The target was a DUF2524 family protein from an unclassified Sporosarcina. The site lay mainly on two helical stretches, where leucines, isoleucines and a tyrosine sat among charged side chains. The binder was a 120-residue nanobody. All structures and outcomes here came from computational prediction, and real binding may differ.

Target sequence: MIDRIPDELEITKQQLALCKQQDCLLEKIEMKLHAMKKIAQYAAEHELTLEERTRQNKELEEHQSIIRGLEQEYGELLKQRRNDFPLQ

Starting nanobody: QVQLQESGGGLVQAGGSLRLSCAASGSSGIFLRMGWYRQAPGKQRELVAHSFLFGTIDYADSVKGRFTISRDNAKNTVYLQMNSLKPEDTAVYYCNAVQYSGGEGRGDYWGQGTQVTVSS

Folding the sequences together gives this model.
Amino acid sequence: MIDRIPDELEITKQQLALCKQQDCLLEKIEMKLHAMKKIAQYAAEHELTLEERTRQNKELEEHQSIIRGLEQEYGELLKQRRNDFPLQ
Amino acid sequence: QVQLQESGGGLVQAGGSLRLSCAASGSSGIFLRMGWYRQAPGKQRELVAHSFLFGTIDYADSVKGRFTISRDNAKNTVYLQMNSLKPEDTAVYYCNAVQYSGGEGRGDYWGQGTQVTVSS
């Protein structure tokens, strides 16, 4: 009988949890962007050897790959959110 | 101060096309996500499409195959090409952007909206 609590409360809790998950993904993306920005700033301020440039390009590619994965996770969470959910 | 300005709305016949634009100004930051929402009278706002910085794109099921989102990062502008428009697409369309702000959280910005009216 406990499972017969109004659906509105349970839906609200589920939607808030999805919002928290989306915020967490955005924070992870932001951390990777910050790391990539520091790499680009260093390259703009210094003359790099070929070896250093190659290493930085690989590191940038790794960050981009992680970000694309996080973006895809965000898209999957969006499929679970109700578009008409009144979140205030 | 980021400001989003939508343009390109208007009145169009069913089956027609429109292209919405949203230009972001007033920031040197990076936009993590730019997208479009819409709200019809008496209904809740809904996601139409969004585009992430590194290429992830999602569309609402109701617009897949008809609408295309794209970005011009040099202009900080996101576009929505809307083809095969239906009366059900009538709504105010809002631009939304999420920006990396460098350590004090992120900015989540909305435009003022542009009206799209599709007549039968």
């Amino acid at each position: 009988m406990i499972d017969r609590i109004p659906d509105e409360l349970e839906i609200t809790k589920q939607q808030l949890a999805l919002c928290k998950q989306q915020d967490c993904l955005l924070e992870k993306i932001e951390m990777k962007l910050h790391a990539m920005k520091k790499i680009a700033q260093y390259a703009a301020e210094h003359e790099l050897t070929l070896e250093e440039r190659t290493r930085q390009n690989k590191e940038l590619e790794e960050h981009q790959s992680i970000i694309r994965g996080l973006e895809q996770e965000y898209g999957e969470l969006l499929k679970q959110r109700r578009n008409d959910f009144p979140l205030q | 101060q980021v400001q989003l300005q939508e343009s390109g709305g208007g009145l169009v016949q069913a089956g027609g096309s429109l292209r919405l634009s949203c230009a972001a100004s007033g920031s040197s930051g990076i936009f993590l996500r730019m997208g479009w929402y819409r709200q019809a009278p008496g209904k809740q706002r809904e996601l139409v499409a969004h585009s992430f910085l590194f290429g992830t794109i999602d569309y609402a099921d109701s617009v897949k195959g008809r609408f295309t989102i794209s970005r011009d990062n040099a202009k900080n502008t996101v576009y929505l090409q809307m083809n095969s428009l239906k009366p059900e697409d009538t709504a105010v369309y809002y631009c939304n952007a999420v920006q990396y702000s460098g350590g004090e959280g992120r900015g989540d910005y909305w435009g003022q909206g542009t009206q799209v009216t599709v007549s039968s």

Numbering is sequential along each chain and follows no antibody scheme. At the start, the binder's CDR2 gathered around target E71 through F52, L53, F54 and T56. CDR1 touched target I29, L33 and Y74, while CDR3 reached target D23, L26 and E30. Each design was made from, and compared with, the current lead, initially this starting nanobody.

T56S, in CDR2, decreased predicted affinity. Threonine had hydrogen-bonded to target E71 and rested against E71 and Q72. Serine kept the hydroxyl but lacked the methyl group, which may have steadied that arrangement, although the new complex was too uncertain to interpret.

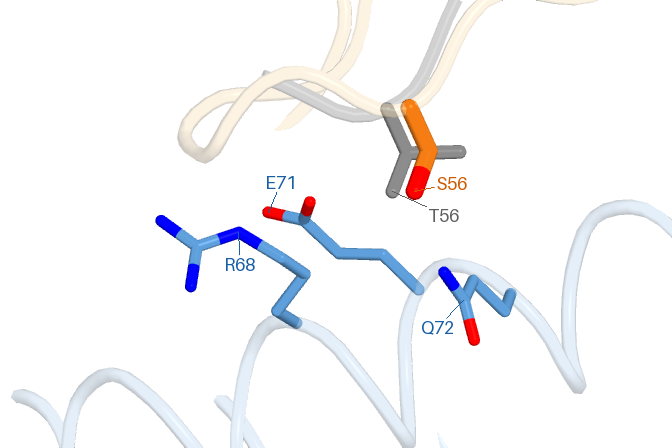
T56S near target R68, E71 and Q72, with the old side chain in gray, the new one in orange and target residues in blue. Each close-up shows one of several predicted models, with close polar atoms joined by dashes; the description keeps to bonds found in a majority of the models.

F54Y, also in CDR2, gave a poorer predicted binder. Phenylalanine had nestled among target L33, M36, Q64, I67 and E71. Burying a hydroxyl in this partly hydrophobic patch could be costly, but no reliable pose emerged to support that idea.

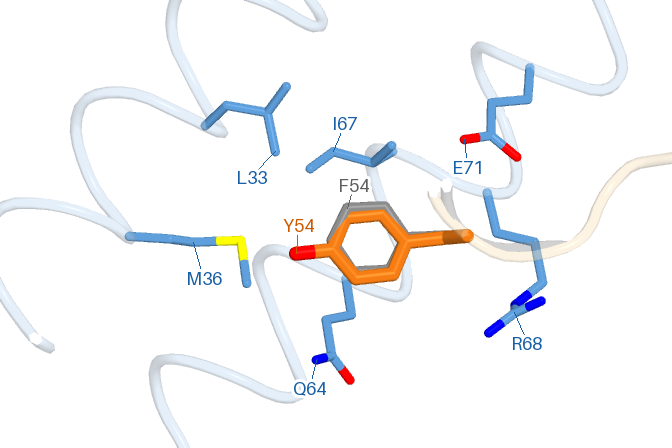
F54Y among target L33, M36, Q64, I67, R68 and E71.

T56K was predicted to be damaging. Lysine might in principle have paired with target E71, but it removed the hydroxyl already bonded there, and the binder could not be placed with confidence. A nearby opposite charge was apparently not enough.

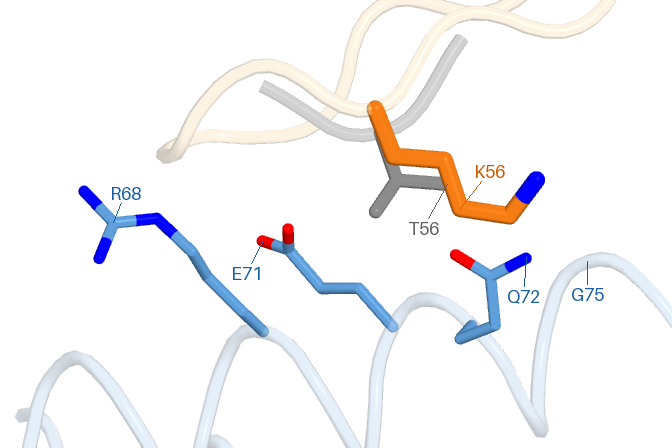
T56K beside target R68, E71, Q72 and G75.

With L32I, in CDR1, predicted affinity increased, and this design became the current lead. Leucine had touched target I29 and L33, whereas isoleucine, which branches closer to the backbone, met L26 and I29, perhaps a better hydrophobic fit. CDR3 adjusted too: Y100 gained target E27, and R106 settled against target D23 while losing its salt bridge to E30.

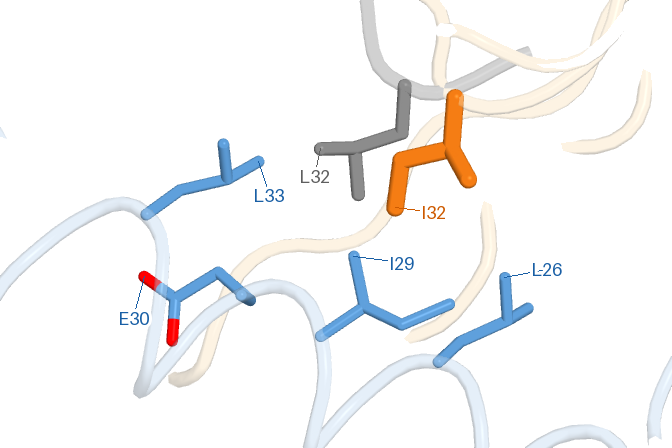
L32I with target L26, I29, E30 and L33.

L53W, in CDR2, made a far poorer predicted binder. Leucine had leaned on target L33 while its backbone hydrogen-bonded to target E71. Tryptophan lost both interactions and only grazed E71, suggesting that the ring did not settle in these surroundings. A new salt bridge from binder D58 to target K79 did not compensate.

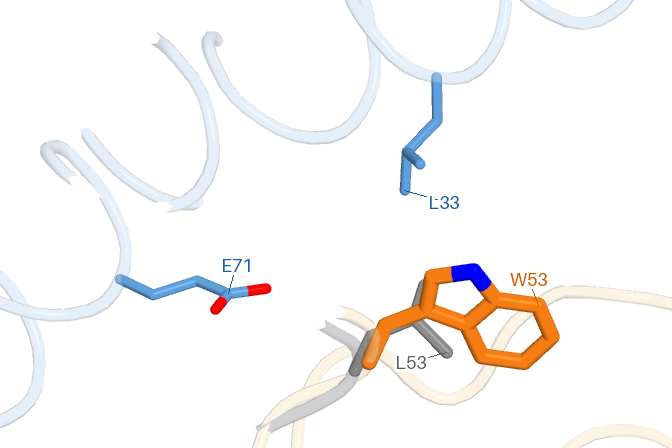
L53W next to target L33 and E71.

Predicted affinity fell sharply with F52L, in the same loop. The phenyl ring had lain against target E71 and Y74. A shorter, branched side chain may have covered that surface poorly, though the pose was too doubtful to tell.

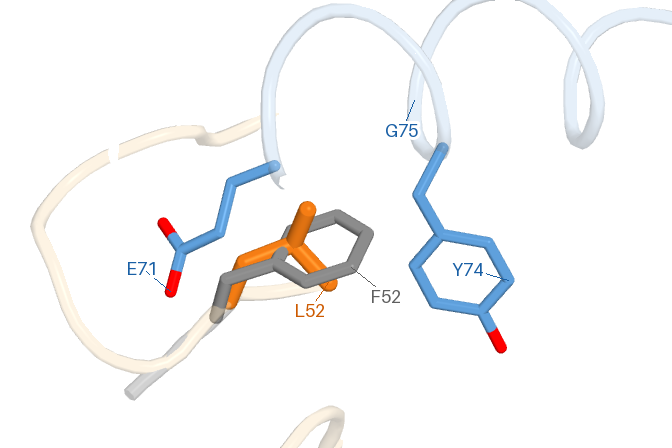
F52L near target E71, Y74 and G75.

I30F, in CDR1, left predicted affinity about the same and was not kept. Neither side chain made steady contact with the target, so the added ring seemingly had nothing to act on.

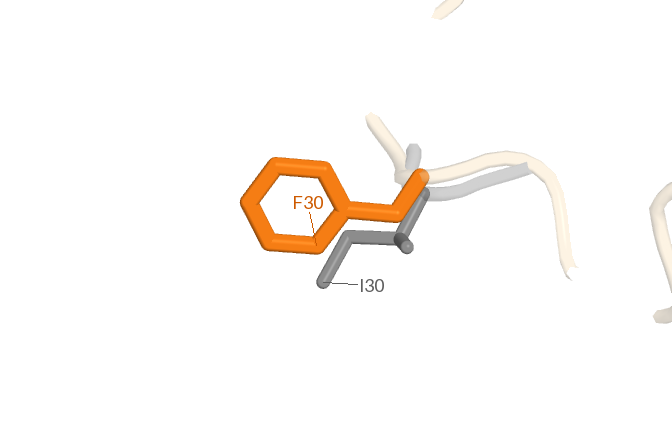
I30F, with no target residue close enough to be drawn.

F54A was predicted to be tolerated, with little difference, and the current lead retained F54. Alanine gave up target L33, M36 and Q64 but preserved the contact with I67 and the backbone hydrogen bond to E71. Those two may have mattered more than the ring's broad coverage.

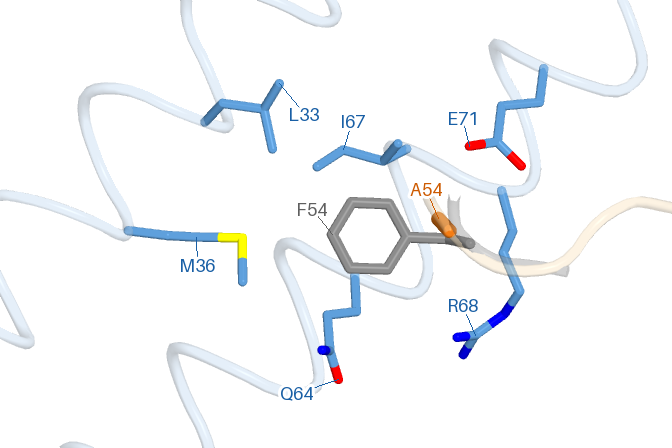
F54A amid target L33, M36, Q64, I67, R68 and E71.

L53G was inferior by the score. The backbone still bonded to target E71, and binder D58 paired with target K79, but the contact with target L33 vanished. Lost hydrophobic packing, perhaps together with glycine's flexibility, was a plausible cause.

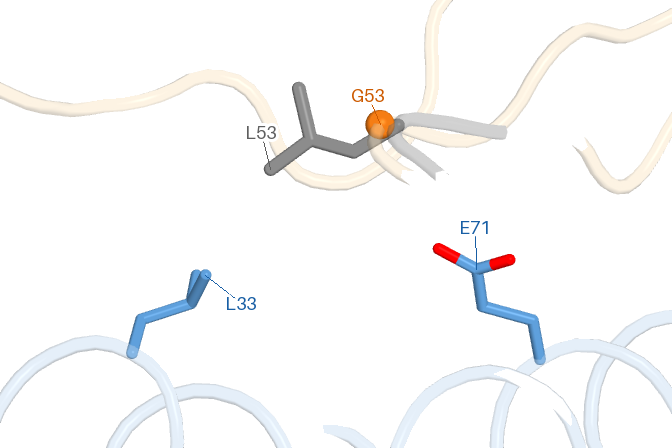
L53G beside target L33 and E71.

F52Y was predicted to be strongly damaging. It added only a hydroxyl to the ring that had met target E71 and Y74, yet no trustworthy pose remained. The ring's tip may have lacked room or a partner for a polar group.

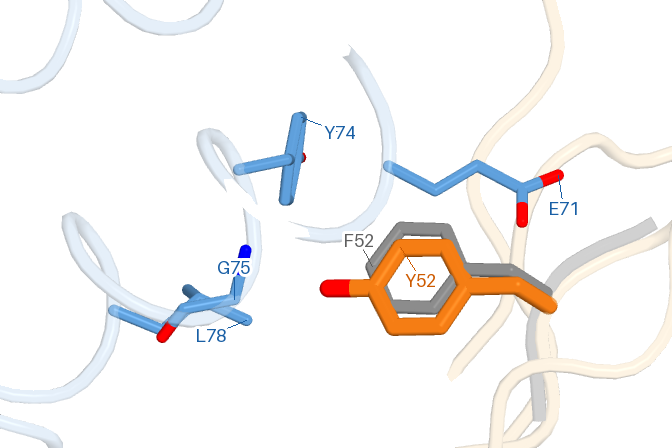
F52Y laid onto the earlier design's pose, with target E71, Y74, G75 and L78.

Y100H, in CDR3, lowered predicted affinity. Tyrosine had spanned target L26, E27 and E30, while histidine reached only E30. Binder G103 gained a backbone hydrogen bond to target E30, and binder T56 lost one to target E71. That loss, or the missing hydrophobic contact with L26, may have been responsible.

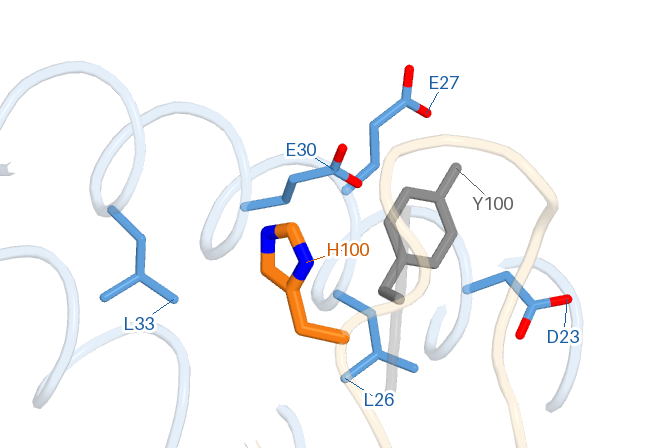
Y100H with target D23, L26, E27, E30 and L33.

I30F/T56S/V98Q, spanning all three CDRs, was far inferior by the score. F30 found no steady partner, and S56 merely brushed target E71 and Q72, without threonine's hydrogen bonds. Q98 kept valine's contact with target L26 and added a hydrogen bond to Y74, while binder Y100 shifted off target L26 and E27. T56S was a suspect, having been unfavorable alone, but the three effects could not be separated.

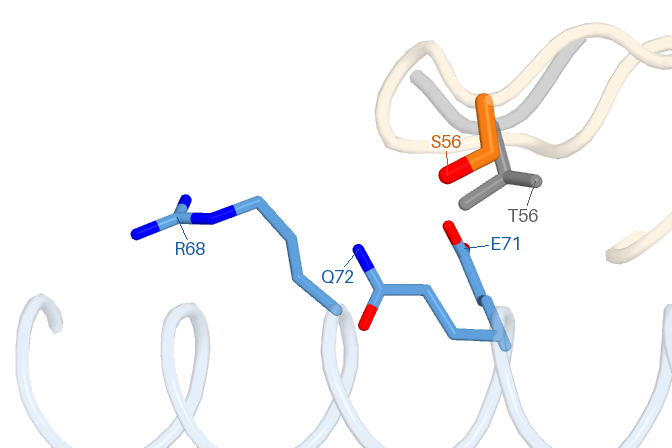
T56S from the combined design, near target R68, E71 and Q72.

S101Q, in CDR3, yielded a poorer predicted binder. Serine had only skimmed target E30, and glutamine held no steady contact, which explained little. Elsewhere, binder R45 lost a backbone hydrogen bond to target N83 and binder D108 parted from target L87, hinting at a wider shift.

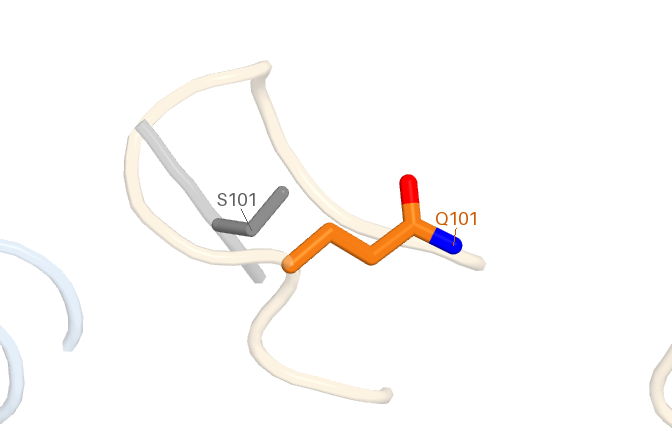
S101Q, with the old binder laid onto the new pose and no target residue near enough to draw.

I30F/F52M/L53W increased predicted affinity, and all three changes entered the current lead. Where I30 had held no steady contact, F30 now lay against target L33, H34 and K37. M52 preserved the packing against target E71 and Y74, and W53 kept leucine's contact with target L33 and its backbone bond to E71. Binder R33 switched from packing against target Y74 to hydrogen-bonding with it. Alone, I30F had been neutral and L53W strongly unfavorable. Flexible, unbranched methionine may have let both rings settle, but F52M was never tested alone, so the gain belonged to the combination.

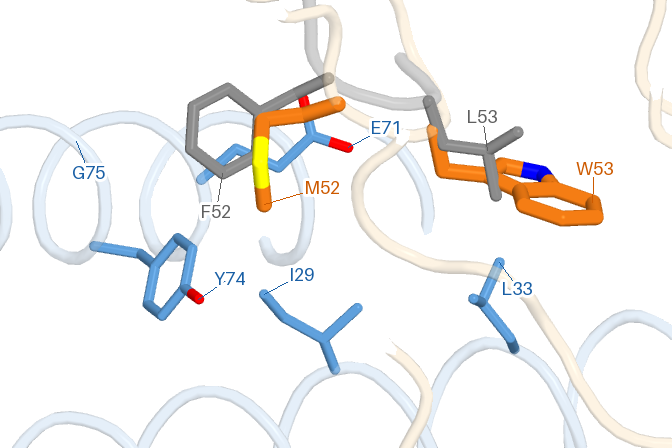
F52M/L53W with target I29, L33, E71, Y74 and G75.

Y100S was about level by the score and was not carried forward. Tyrosine had by now been touching target D23, L26 and E27. Serine retained L26 and hydrogen-bonded to target E30, which possibly offset the missing ring, although binder R33 lost its bond to target Y74.

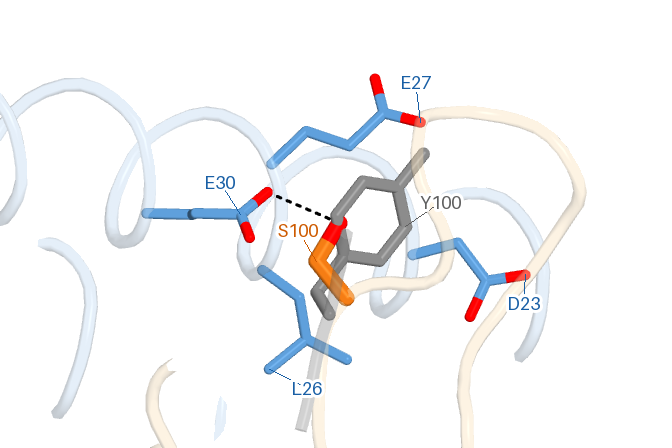
Y100S near target D23, L26, E27 and E30.

F30V/M52I/F54L caused a large decrease in predicted affinity. The old side chains had together covered both helices, including target L33, H34, I67 and Y74. Their replacements were hydrophobic too, but branched and nonaromatic, so shape probably mattered. Without a dependable pose, no single change could be blamed.

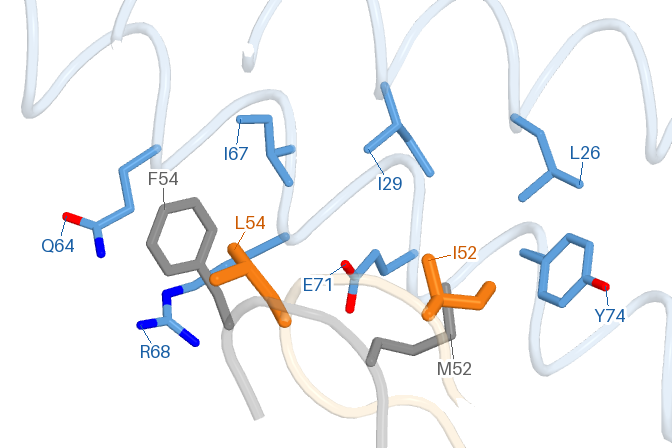
M52I/F54L with target L26, I29, Q64, I67, R68, E71 and Y74.

R33F, in CDR1, was predicted to be advantageous and joined the current lead. Arginine had hydrogen-bonded to target Y74 and touched L78. Phenylalanine packed against both, and an uncharged ring probably suited this aromatic and aliphatic pair better. Binder H50 also met target L78, binder T56 met target Q72, and binder D58 formed a salt bridge with target K79, while binder R106 lost a hydrogen bond to target Q22.

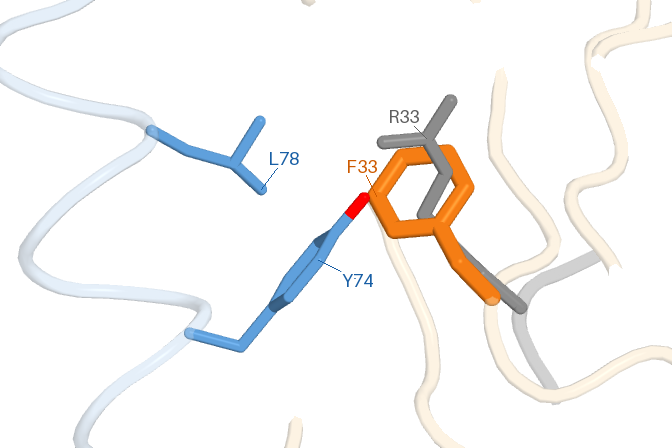
R33F beside target Y74 and L78.

F30M decreased predicted affinity. Methionine held on to target L33 but lost H34 and K37, suggesting that a broad, flat ring spanned the three better than a thin chain. A new contact between binder Y37 and target N83 did not make up the difference.

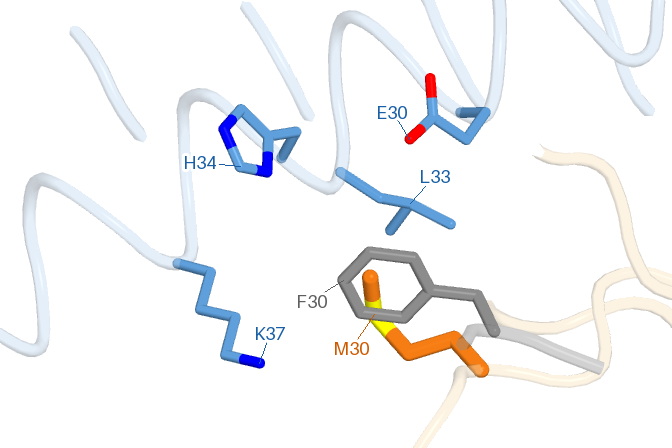
F30M with target E30, L33, H34 and K37.

The best design overall carried I30F/L32I/R33F/F52M/L53W. It was a far better predicted binder than the start, with a confidently modelled interface.

Final nanobody: QVQLQESGGGLVQAGGSLRLSCAASGSSGFFIFMGWYRQAPGKQRELVAHSMWFGTIDYADSVKGRFTISRDNAKNTVYLQMNSLKPEDTAVYYCNAVQYSGGEGRGDYWGQGTQVTVSS

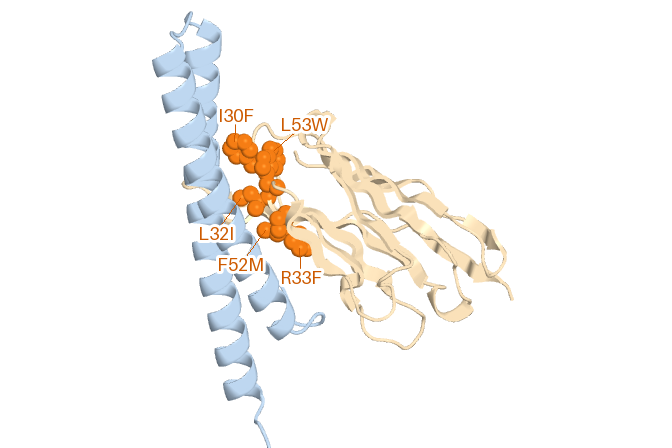
The whole final complex, with the target in pale blue, the binder in pale orange and side chains that differ from the start as orange spheres.

The predictions favored a hydrophobic CDR1 reaching across both helices: phenylalanine at binder position 30 against target L33, H34 and K37, isoleucine at 32 against target L26 and I29, and phenylalanine at 33 against target Y74 and L78. In CDR2 they favored holding target E71 with the backbone of positions 53 and 54 and a threonine at 56, with M52 and W53 introduced together alongside F30. In CDR3, V98 and Y100 covered target L26, and R106 paired with target D23. Some rings appeared dispensable, since alanine was tolerated at binder position 54 and serine at 100.

On the binder, the predictions argued against tyrosine at 52 or 54, leucine at 52, glycine at 53, serine or lysine at 56, methionine at 30, histidine at 100 and glutamine at 101. They also disfavored putting branched aliphatic side chains at 30, 52 and 54 all at once, or placing tryptophan at 53 without its accompanying changes.